Mutating a nanobody against adenosylcobinamide kinase

The target is adenosylcobinamide kinase from Bacillaceae.

Target sequence: MQLVIGGAFSGKRNVVKNRHPGKLAWISAYDGRAVTEWKSCWDENATLVLEGWEKWLEDAIIQENDDEAVRKTLRNHFHYLMKEEQMRGEEVVLVMLEMGRGIVPMDSHYRRVRDLSGWVAQDAASLAREVHYVWHGVSERMK

Starting nanobody, numbered sequentially along the chain: QVQLQESGGGLVQAGGSLRLSCAASGNSSSRYLMGWYRQAPGKEREFVAAIDKFGSTNYADSVKGRFTISRDNAKNTVYLQMNSLKPEDTAVYYCASAEGLYWGQGTQVTVSS

Here is the predicted structure of the unmutated complex.
């Protein structure tokens, strides 16, 4: 499992396409798709790309007040994806937004999303075989 | 379906100001991340500014301090306030959403000396 992380419009999509030139099954939260759609949309011989985890996380916290429960749910998704990756012999790529760059208004909902996104990214990084940080269209391998 | 419509381009003298608007319609999830790119004749499209749903902003170094991105969530509109314009800012400006998944048609900005 690989993690690609960086700021908004840092070039994360191009980094994924360049590193994975084969067939891609691309599931994006920004296209209104649910994270669970990979179960029906992961074609044979395709690398699975899951983009917009901060949006899926925000959707989860609307329905759950316990941040540790949300974090655990997302961590369990990563474990399930790792198992499916091995069973299929294909790769999973997680694409995550690095939140909190620049000057931002500070409100409790934003802080909750930002902090929890940080914890979820740490969990993903600990489970991933490779971690790539993307900045200005350039990536650096961190793990 | 996501649609992005830019407006506010035009001709302006160096040192002047323009405000671009991008009206977004369709899937609200695509508005989580909004940004502006520009393309000058004979050059590659380059990043200008981005704003997230919470108002967090990021800028290209060439426009920091001169350009301000903002959003009005009630109107589903993103703005680019461009001050202290230079001839080098002459380009077609594109609105983009969802990390570049969706693009507008572009609006011409021309800065005369």
């Amino acid at each position: 499992m690989q993690l690609v992380i960086g700021g908004a419009f840092s070039g994360k999509r191009n980094v994924v396409k360049n590193r994975h030139p084969g067939k891609l099954a691309w599931i994006s939260a920004y296209d209104g798709r649910a994270v669970t759609e990979w179960k029906s949309c992961w074609d044979e011989n395709a690398t699975l790309v899951l983009e917009g985890w901060e949006k899926w996380l925000e959707d989860a916290i609307i329905q759950e007040n316990d941040d540790e429960a949300v974090r655990k749910t997302l961590r369990n998704h990563f474990h399930y994806l790792m198992k499916e990756e091995q069973m299929r012999g294909e790769e999973v790529v997680l694409v995550m937004l690095e939140m909190g760059r620049g000057i931002v208004p500070m409100d409790s909902h934003y802080r909750r999303v930002r902090d929890l996104s940080g914890w979820v990214a740490q969990d993903a990084a600990s489970l991933a075989r490779e971690v790539h940080y993307v900045w200005h269209g350039v990536s650096e391998r961190m793990k | 379906q996501v649609q992005l419509q830019e407006s506010g381009g035009g001709l302006v003298q160096a040192g002047g100001s323009l405000r671009l608007s991008c009206a977004a319609s369709g899937n609200s999830s695509s508005r989580y991340l909004m940004g502006w790119y520009r393309q000058a004749p004979g050059k590659e499209r380059e990043f200008v500014a981005a704003i997230d749903k919470f108002g967090s902003t990021n800028y290209a170094d060439s426009v920091k301090g001169r350009f301000t991105i903002s959003r009005d969530n009630a109107k589903n509109t993103v703005y680019l306030q461009m001050n202290s314009l230079k001839p080098e800012d002459t380009a077609v400006y594109y609105c983009a959403s969802a990390e570049g998944l969706y693009w507008g048609q572009g609006t011409q900005v021309t800065v005369s000396s």

All structures and binding outcomes here are computed predictions, not measurements.

Would the nanobody bind better or worse after A98G, in CDR3?

Result: Neither, it is predicted to bind similarly. The binder's Ala98 rests against the target's Tyr30, a loop residue. Glycine only grazes that ring, but the binder's Leu101 gains a contact with it, which may make up for the missing methyl group. The starting design remains the baseline.

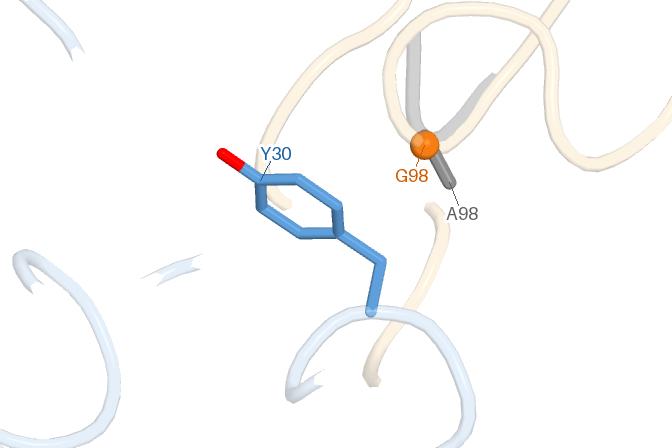
A98G beside the target's Tyr30, with the old side chain in gray, the new one in orange and target residues in blue. Each close-up shows one of several predicted models, with close polar atoms joined by dashes; a bond that most other predictions lack is treated as absent in the text.

Suppose we introduce L33I in CDR1. What happens to binding?

Result: Predicted binding stays put. The binder's Leu33 sits against the target's Ala8, Phe9, Tyr30 and Leu97, and isoleucine touches the same residues. This largely hydrophobic patch seems to accept either branching pattern. With nothing gained, Leu33 stays.

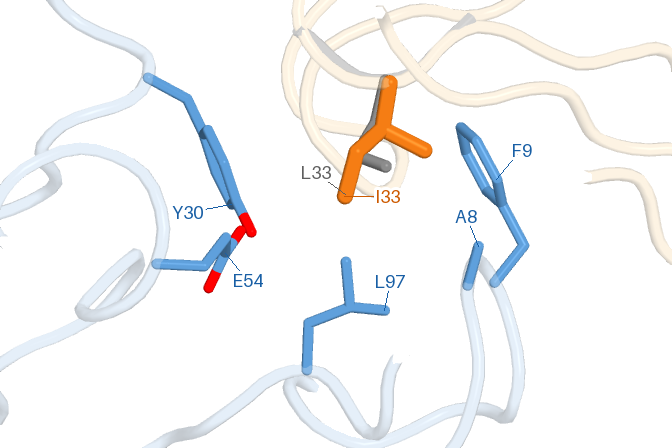
L33I with the target's Ala8, Phe9, Tyr30, Glu54 and Leu97.

Does binding go down after Y32K, one position earlier in CDR1?

Result: Yes, it is predicted to fall sharply. The binder's Tyr32 lies against the target's Tyr30 and the helix residues Glu54 and Lys55. The lysine mutant has no reliable modelled pose, so its contacts are unknown. A flexible, charged chain is probably a poor substitute for a broad ring, even with a glutamate nearby. The mutation is dropped.

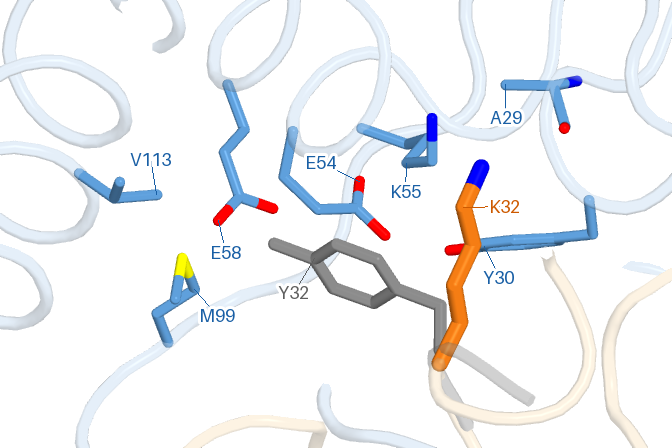
Y32K overlaid on the baseline pose, with target residues including Tyr30, Glu54 and Lys55.

Which better describes the CDR2 mutant K53H, a stronger binder than the baseline or a weaker one?

Result: Neither; it is expected to bind equivalently. The binder's Lys53 forms a salt bridge with the target's Glu58, which histidine hardly reaches. The binder's Leu33 also loses touch with the target's Ala8. The salt bridge apparently contributes little, as is common when water competes for charged groups. The baseline keeps Lys53.

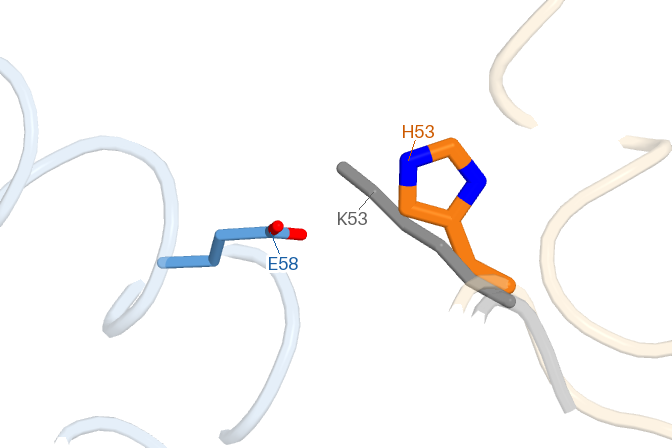
K53H beside the target's Glu58.

Would binding be better or worse after N27T, in CDR1?

Result: Much worse, according to the prediction. The binder's Asn27 makes a hydrogen bond to the backbone of the target's Asp31, and with threonine the complex cannot be modelled with confidence. Threonine is polar too, but it is shorter and branches next to the backbone, so it may be unable to place its hydroxyl where the amide was. Asn27 stays.

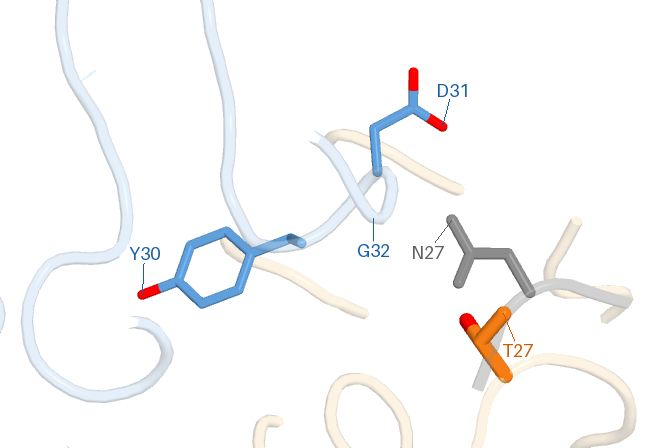
N27T with the target's Tyr30, Asp31 and Gly32.

What happens to binding if we introduce E99M in CDR3?

Result: Predicted binding decreases greatly. The binder's Glu99 forms a salt bridge with the target's Lys12, hydrogen bonds to the backbone of Phe9, and lies against Ala8, Arg13 and Tyr30. The mutant gives no dependable pose. Methionine has a similar length but no carboxylate, which suggests that the charge and hydrogen bonding are what count here. The baseline is unchanged.

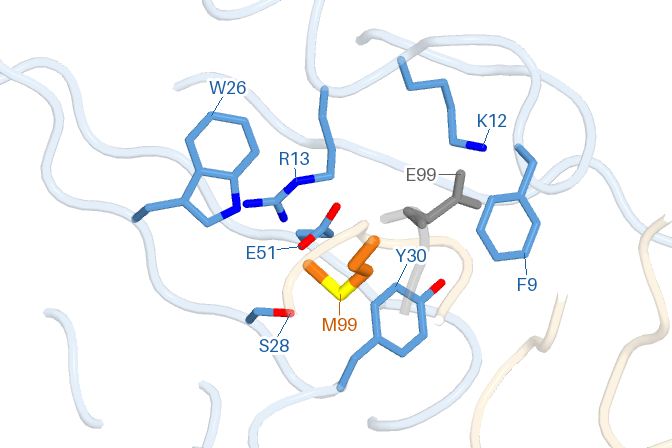
E99M overlaid on the baseline pose, with target residues including Phe9, Lys12, Arg13 and Tyr30.

Is binding reduced by N27I?

Result: Yes, the predicted drop is large. Isoleucine's side chain cannot replace the hydrogen bond from the binder's Asn27 to the target's Asp31 backbone, and no convincing pose emerges. Threonine and isoleucine both lack the amide and both branch early, so either the lost bond or a strained CDR1 could be responsible. Asn27 is kept.

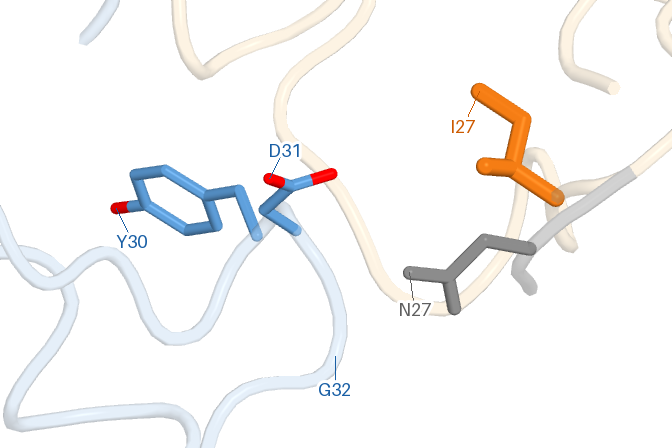
N27I overlaid on the baseline pose, with the target's Tyr30, Asp31 and Gly32.

Is the CDR2 mutant F54D a stronger binder than the baseline, or a weaker one?

Result: A far weaker one, by prediction. The binder's Phe54 nestles against the target's Met99 and the helix residues His109 and Tyr110. With aspartate, the binding pose is uncertain. A small, charged group would cover little of this sulfur-containing and aromatic surface, and would be costly to pull out of water. Phe54 remains.

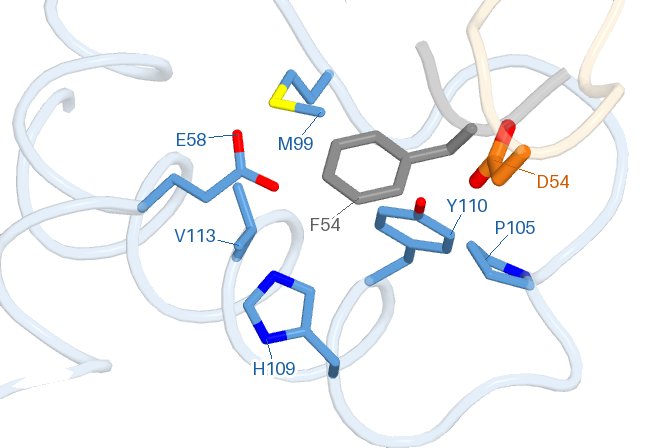
F54D with target residues including Met99, His109, Tyr110 and Val113.

Would the nanobody bind better or worse with S29K in CDR1?

Result: Far worse, the calculation suggests. The binder's Ser29 sits against the target's Tyr30, next to where the binder's Ser30 hydrogen bonds to that residue backbone to backbone. The lysine mutant has no trustworthy pose. Its long side chain may crowd this close approach, or be repelled by the target's nearby Lys55. Ser29 stays.

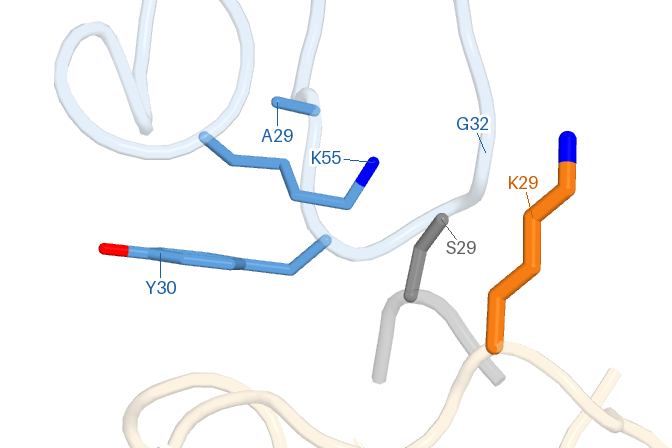
S29K overlaid on the baseline pose, with the target's Ala29, Tyr30, Gly32 and Lys55.

Suppose we introduce S56V in CDR2. How does binding respond?

Result: Predicted binding increases. The binder's Ser56 only brushes the target's Ile103 and Tyr110, whereas valine settles against Tyr110. Its methyl groups probably suit the aromatic ring better than a hydroxyl does, extending the hydrophobic contact already made by the binder's Phe54. The binder's Leu33 loses its contact with the target's Ala8, evidently at little cost. S56V is carried forward as the new baseline.

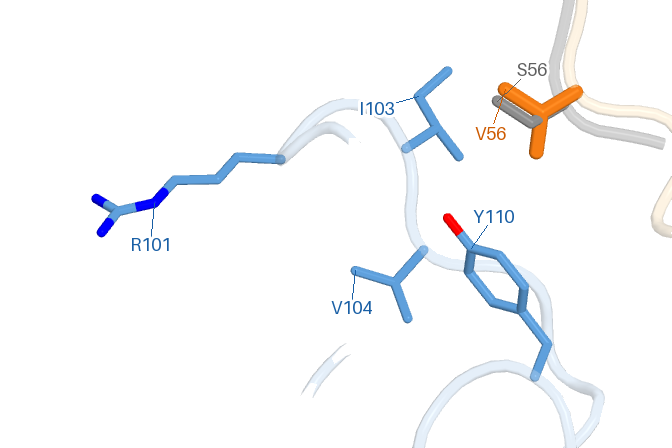
S56V with the target's Arg101, Ile103, Val104 and Tyr110.

Does binding go down after Y32H?

Result: Yes, it is predicted to go down a long way. In the current baseline, the binder's Tyr32 hydrogen bonds to the target's Glu58 as well as lying against Tyr30, Glu54 and Lys55. Histidine retains only the Tyr30 contact, and the binder's Phe54 loses a contact it has in this baseline with the target's Val113. The smaller ring appears too short to span the gap from the target's loop to its helix. The mutation is not kept.

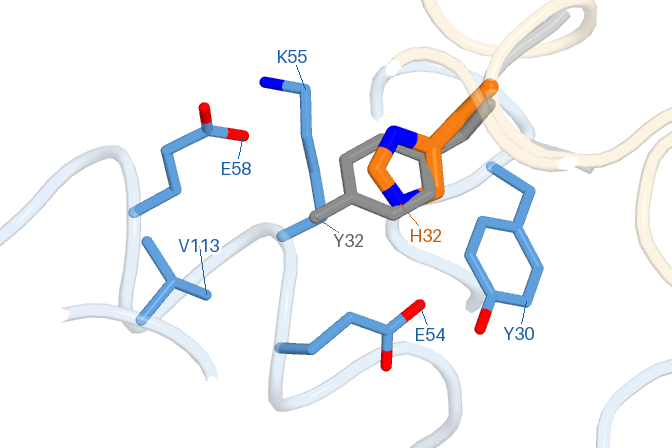
Y32H with the target's Tyr30, Glu54, Lys55, Glu58 and Val113.

Which describes G35Y, at the end of CDR1: a stronger binder or a weaker one?

Result: A much weaker one, computationally. The binder's Gly35 makes only glancing contact with the target's Phe9, which is surrounded by the binder's Leu33, Tyr37, Phe47, Ala50 and Ala96. The tyrosine mutant cannot be placed reliably. Glycine probably leaves the hollow that Phe9 occupies, and a large ring would fill it. Gly35 remains.

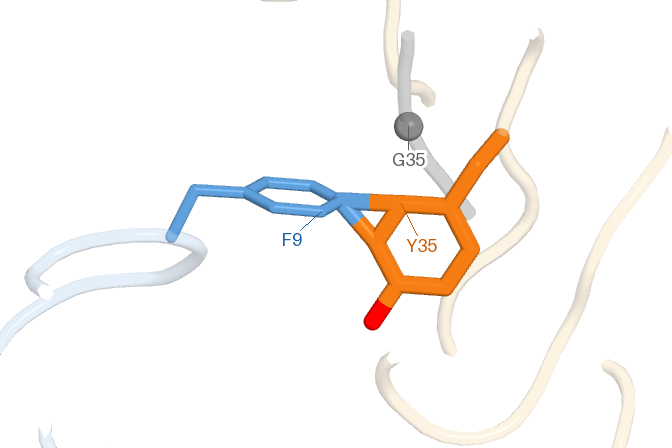
G35Y beside the target's Phe9.

Would binding be better or worse after Y32F?

Result: Much worse, as modelled. Phenylalanine keeps the contacts of the binder's Tyr32 with the target's Tyr30, Glu54 and Lys55, but loses the hydrogen bond to Glu58. The only chemical difference is the hydroxyl, so this points to a need for a hydrogen bond donor that reaches Glu58. A ring alone seems insufficient, and the baseline stands.

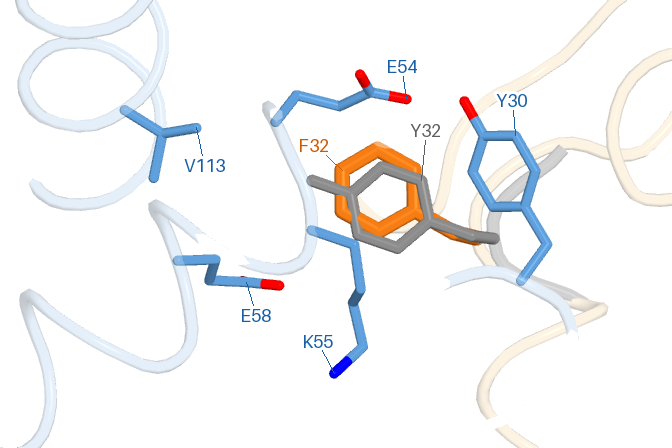
Y32F with the target's Tyr30, Glu54, Lys55, Glu58 and Val113.

What happens to binding if we introduce Y32W?

Result: Binding is predicted to increase. Tryptophan preserves the contacts with the target's Tyr30, Glu54 and Lys55 and the hydrogen bond to Glu58, which its indole NH can donate. Its larger ring system also reaches the target's Leu97 and Met99. The likely advantage is a broad surface combined with a well-placed donor, something lysine, histidine and phenylalanine each supply only in part. Y32W joins S56V in the baseline.

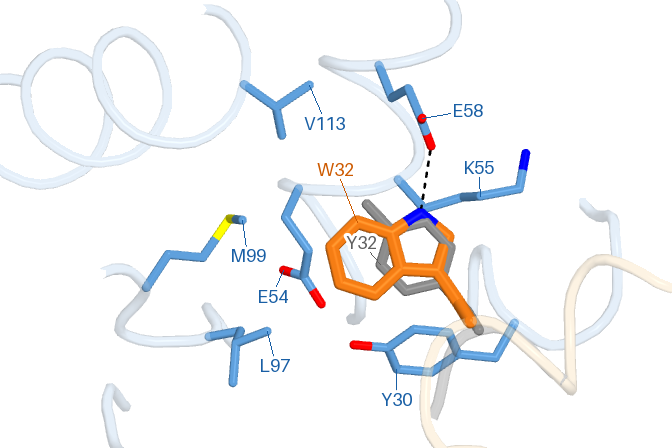
Y32W with target residues including Tyr30, Glu58, Leu97 and Met99.

Is binding lowered by E99D?

Result: No, predicted binding goes up instead. The binder's Asp99 keeps the salt bridge with the target's Lys12, the hydrogen bond to the Phe9 backbone and the contact with Tyr30. It gives up Ala8 and Arg13, and lies near the target's similarly charged Glu51, so the contacts do not explain the gain. Perhaps the shorter chain has less flexibility to lose on binding. Unlike methionine, it preserves the carboxylate. E99D is added to the baseline.

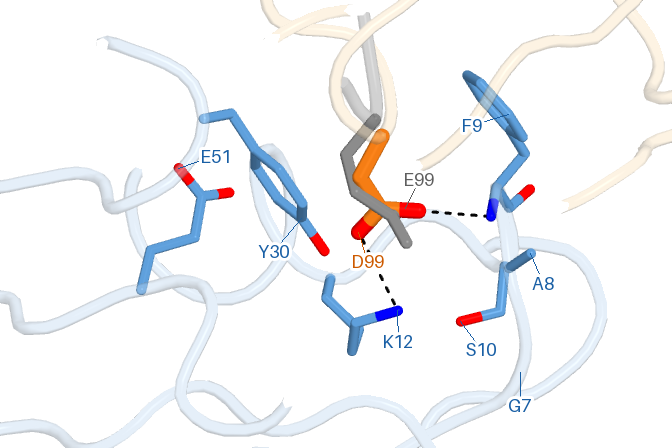
E99D with target residues including Phe9, Lys12, Tyr30 and Glu51.

Is F54L a stronger binder than the baseline, or a weaker one?

Result: A far weaker one, in the prediction. The binder's Phe54 covers the target's Met99, His109, Tyr110 and Val113, and leucine yields no credible pose. Since both aspartate and the nonpolar leucine fare badly, this site seems to need the size and flat face of an aromatic ring as well as hydrophobicity. Phe54 is retained.

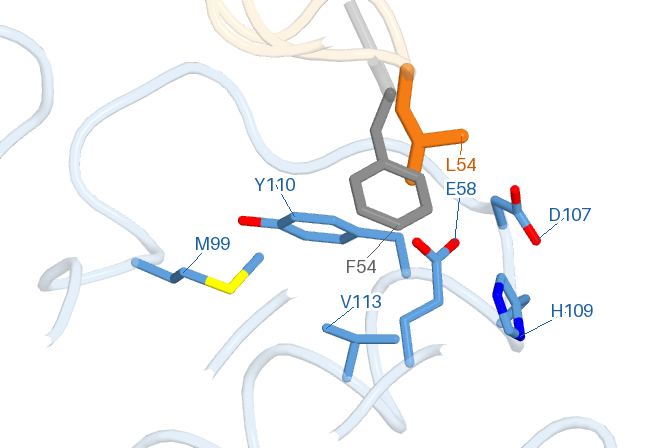
F54L overlaid on the baseline pose, with target residues including Met99, His109, Tyr110 and Val113.

Would the nanobody bind better or worse after A98W?

Result: It is expected to bind much worse. Where the binder's Ala98 touches the target's Tyr30, tryptophan also reaches Lys12, Glu51 and Leu97 and hydrogen bonds to Glu51. The binder's Asp99 gains contact with the target's Phe9 and hydrogen bonds to the backbone of Gly11 and Lys12, and is no longer close to Glu51. However, the binder's Leu33 loses the target's Tyr30 and Leu97. The bulky ring may wedge into existing hydrophobic packing, costing more than the new contacts repay. Ala98 stays.

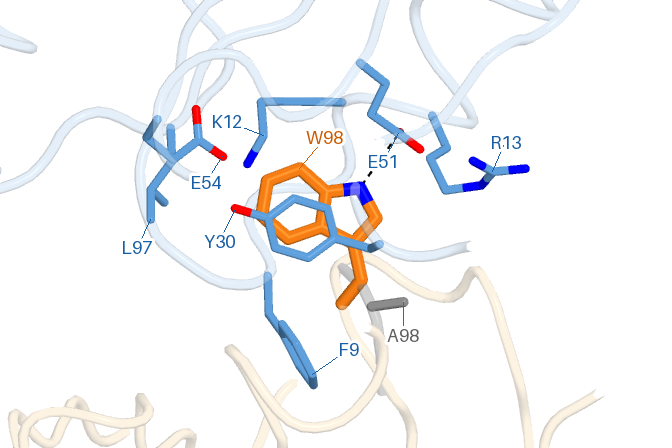
A98W with target residues including Lys12, Tyr30, Glu51 and Leu97.

The best design overall is Y32W/S56V/E99D, predicted to bind far better than the starting nanobody and modelled with a confident interface.

Final sequence: QVQLQESGGGLVQAGGSLRLSCAASGNSSSRWLMGWYRQAPGKEREFVAAIDKFGVTNYADSVKGRFTISRDNAKNTVYLQMNSLKPEDTAVYYCASADGLYWGQGTQVTVSS

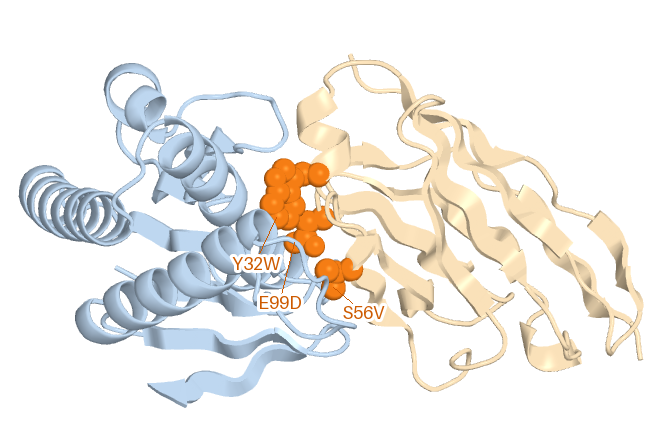
The final complex, with the target in pale blue, the binder in pale orange and side chains that differ from the start as orange spheres.

So what does this target want? The predictions favor a binder that makes room for the target's Phe9 and wraps around its Tyr30. Phe9 is cradled by the binder's Leu33, Tyr37, Phe47, Ala50 and Ala96, with Gly35 apparently leaving the space open. Along the target's Tyr30 and Asp31, the favored arrangement keeps the binder's Asn27 for its hydrogen bond and small residues at positions 29 and 98. The binder's Ser30 and Tyr102 also hydrogen bond there, though neither was varied.

At binder position 32, the predictions favor a large aromatic that can donate a hydrogen bond to the target's Glu58, with tryptophan ahead of tyrosine. Around the target's Tyr110, they favor phenylalanine at binder position 54 and a compact hydrophobic residue at 56, where valine also meets the target's Gly102 and Pro105 in the final model. Binder position 99 needs a carboxylate facing the target's Lys12 and Phe9 backbone, preferably aspartate. Isoleucine at 33, histidine at 53 and glycine at 98 make little predicted difference.

The changes to avoid, by these predictions, are bulk at binder positions 29, 35 and 98, early-branching replacements for Asn27, and loss of the ring at 54, the charge at 99, or the reach and hydrogen bond at 32. Extra contacts appear to be no bargain when they displace good ones.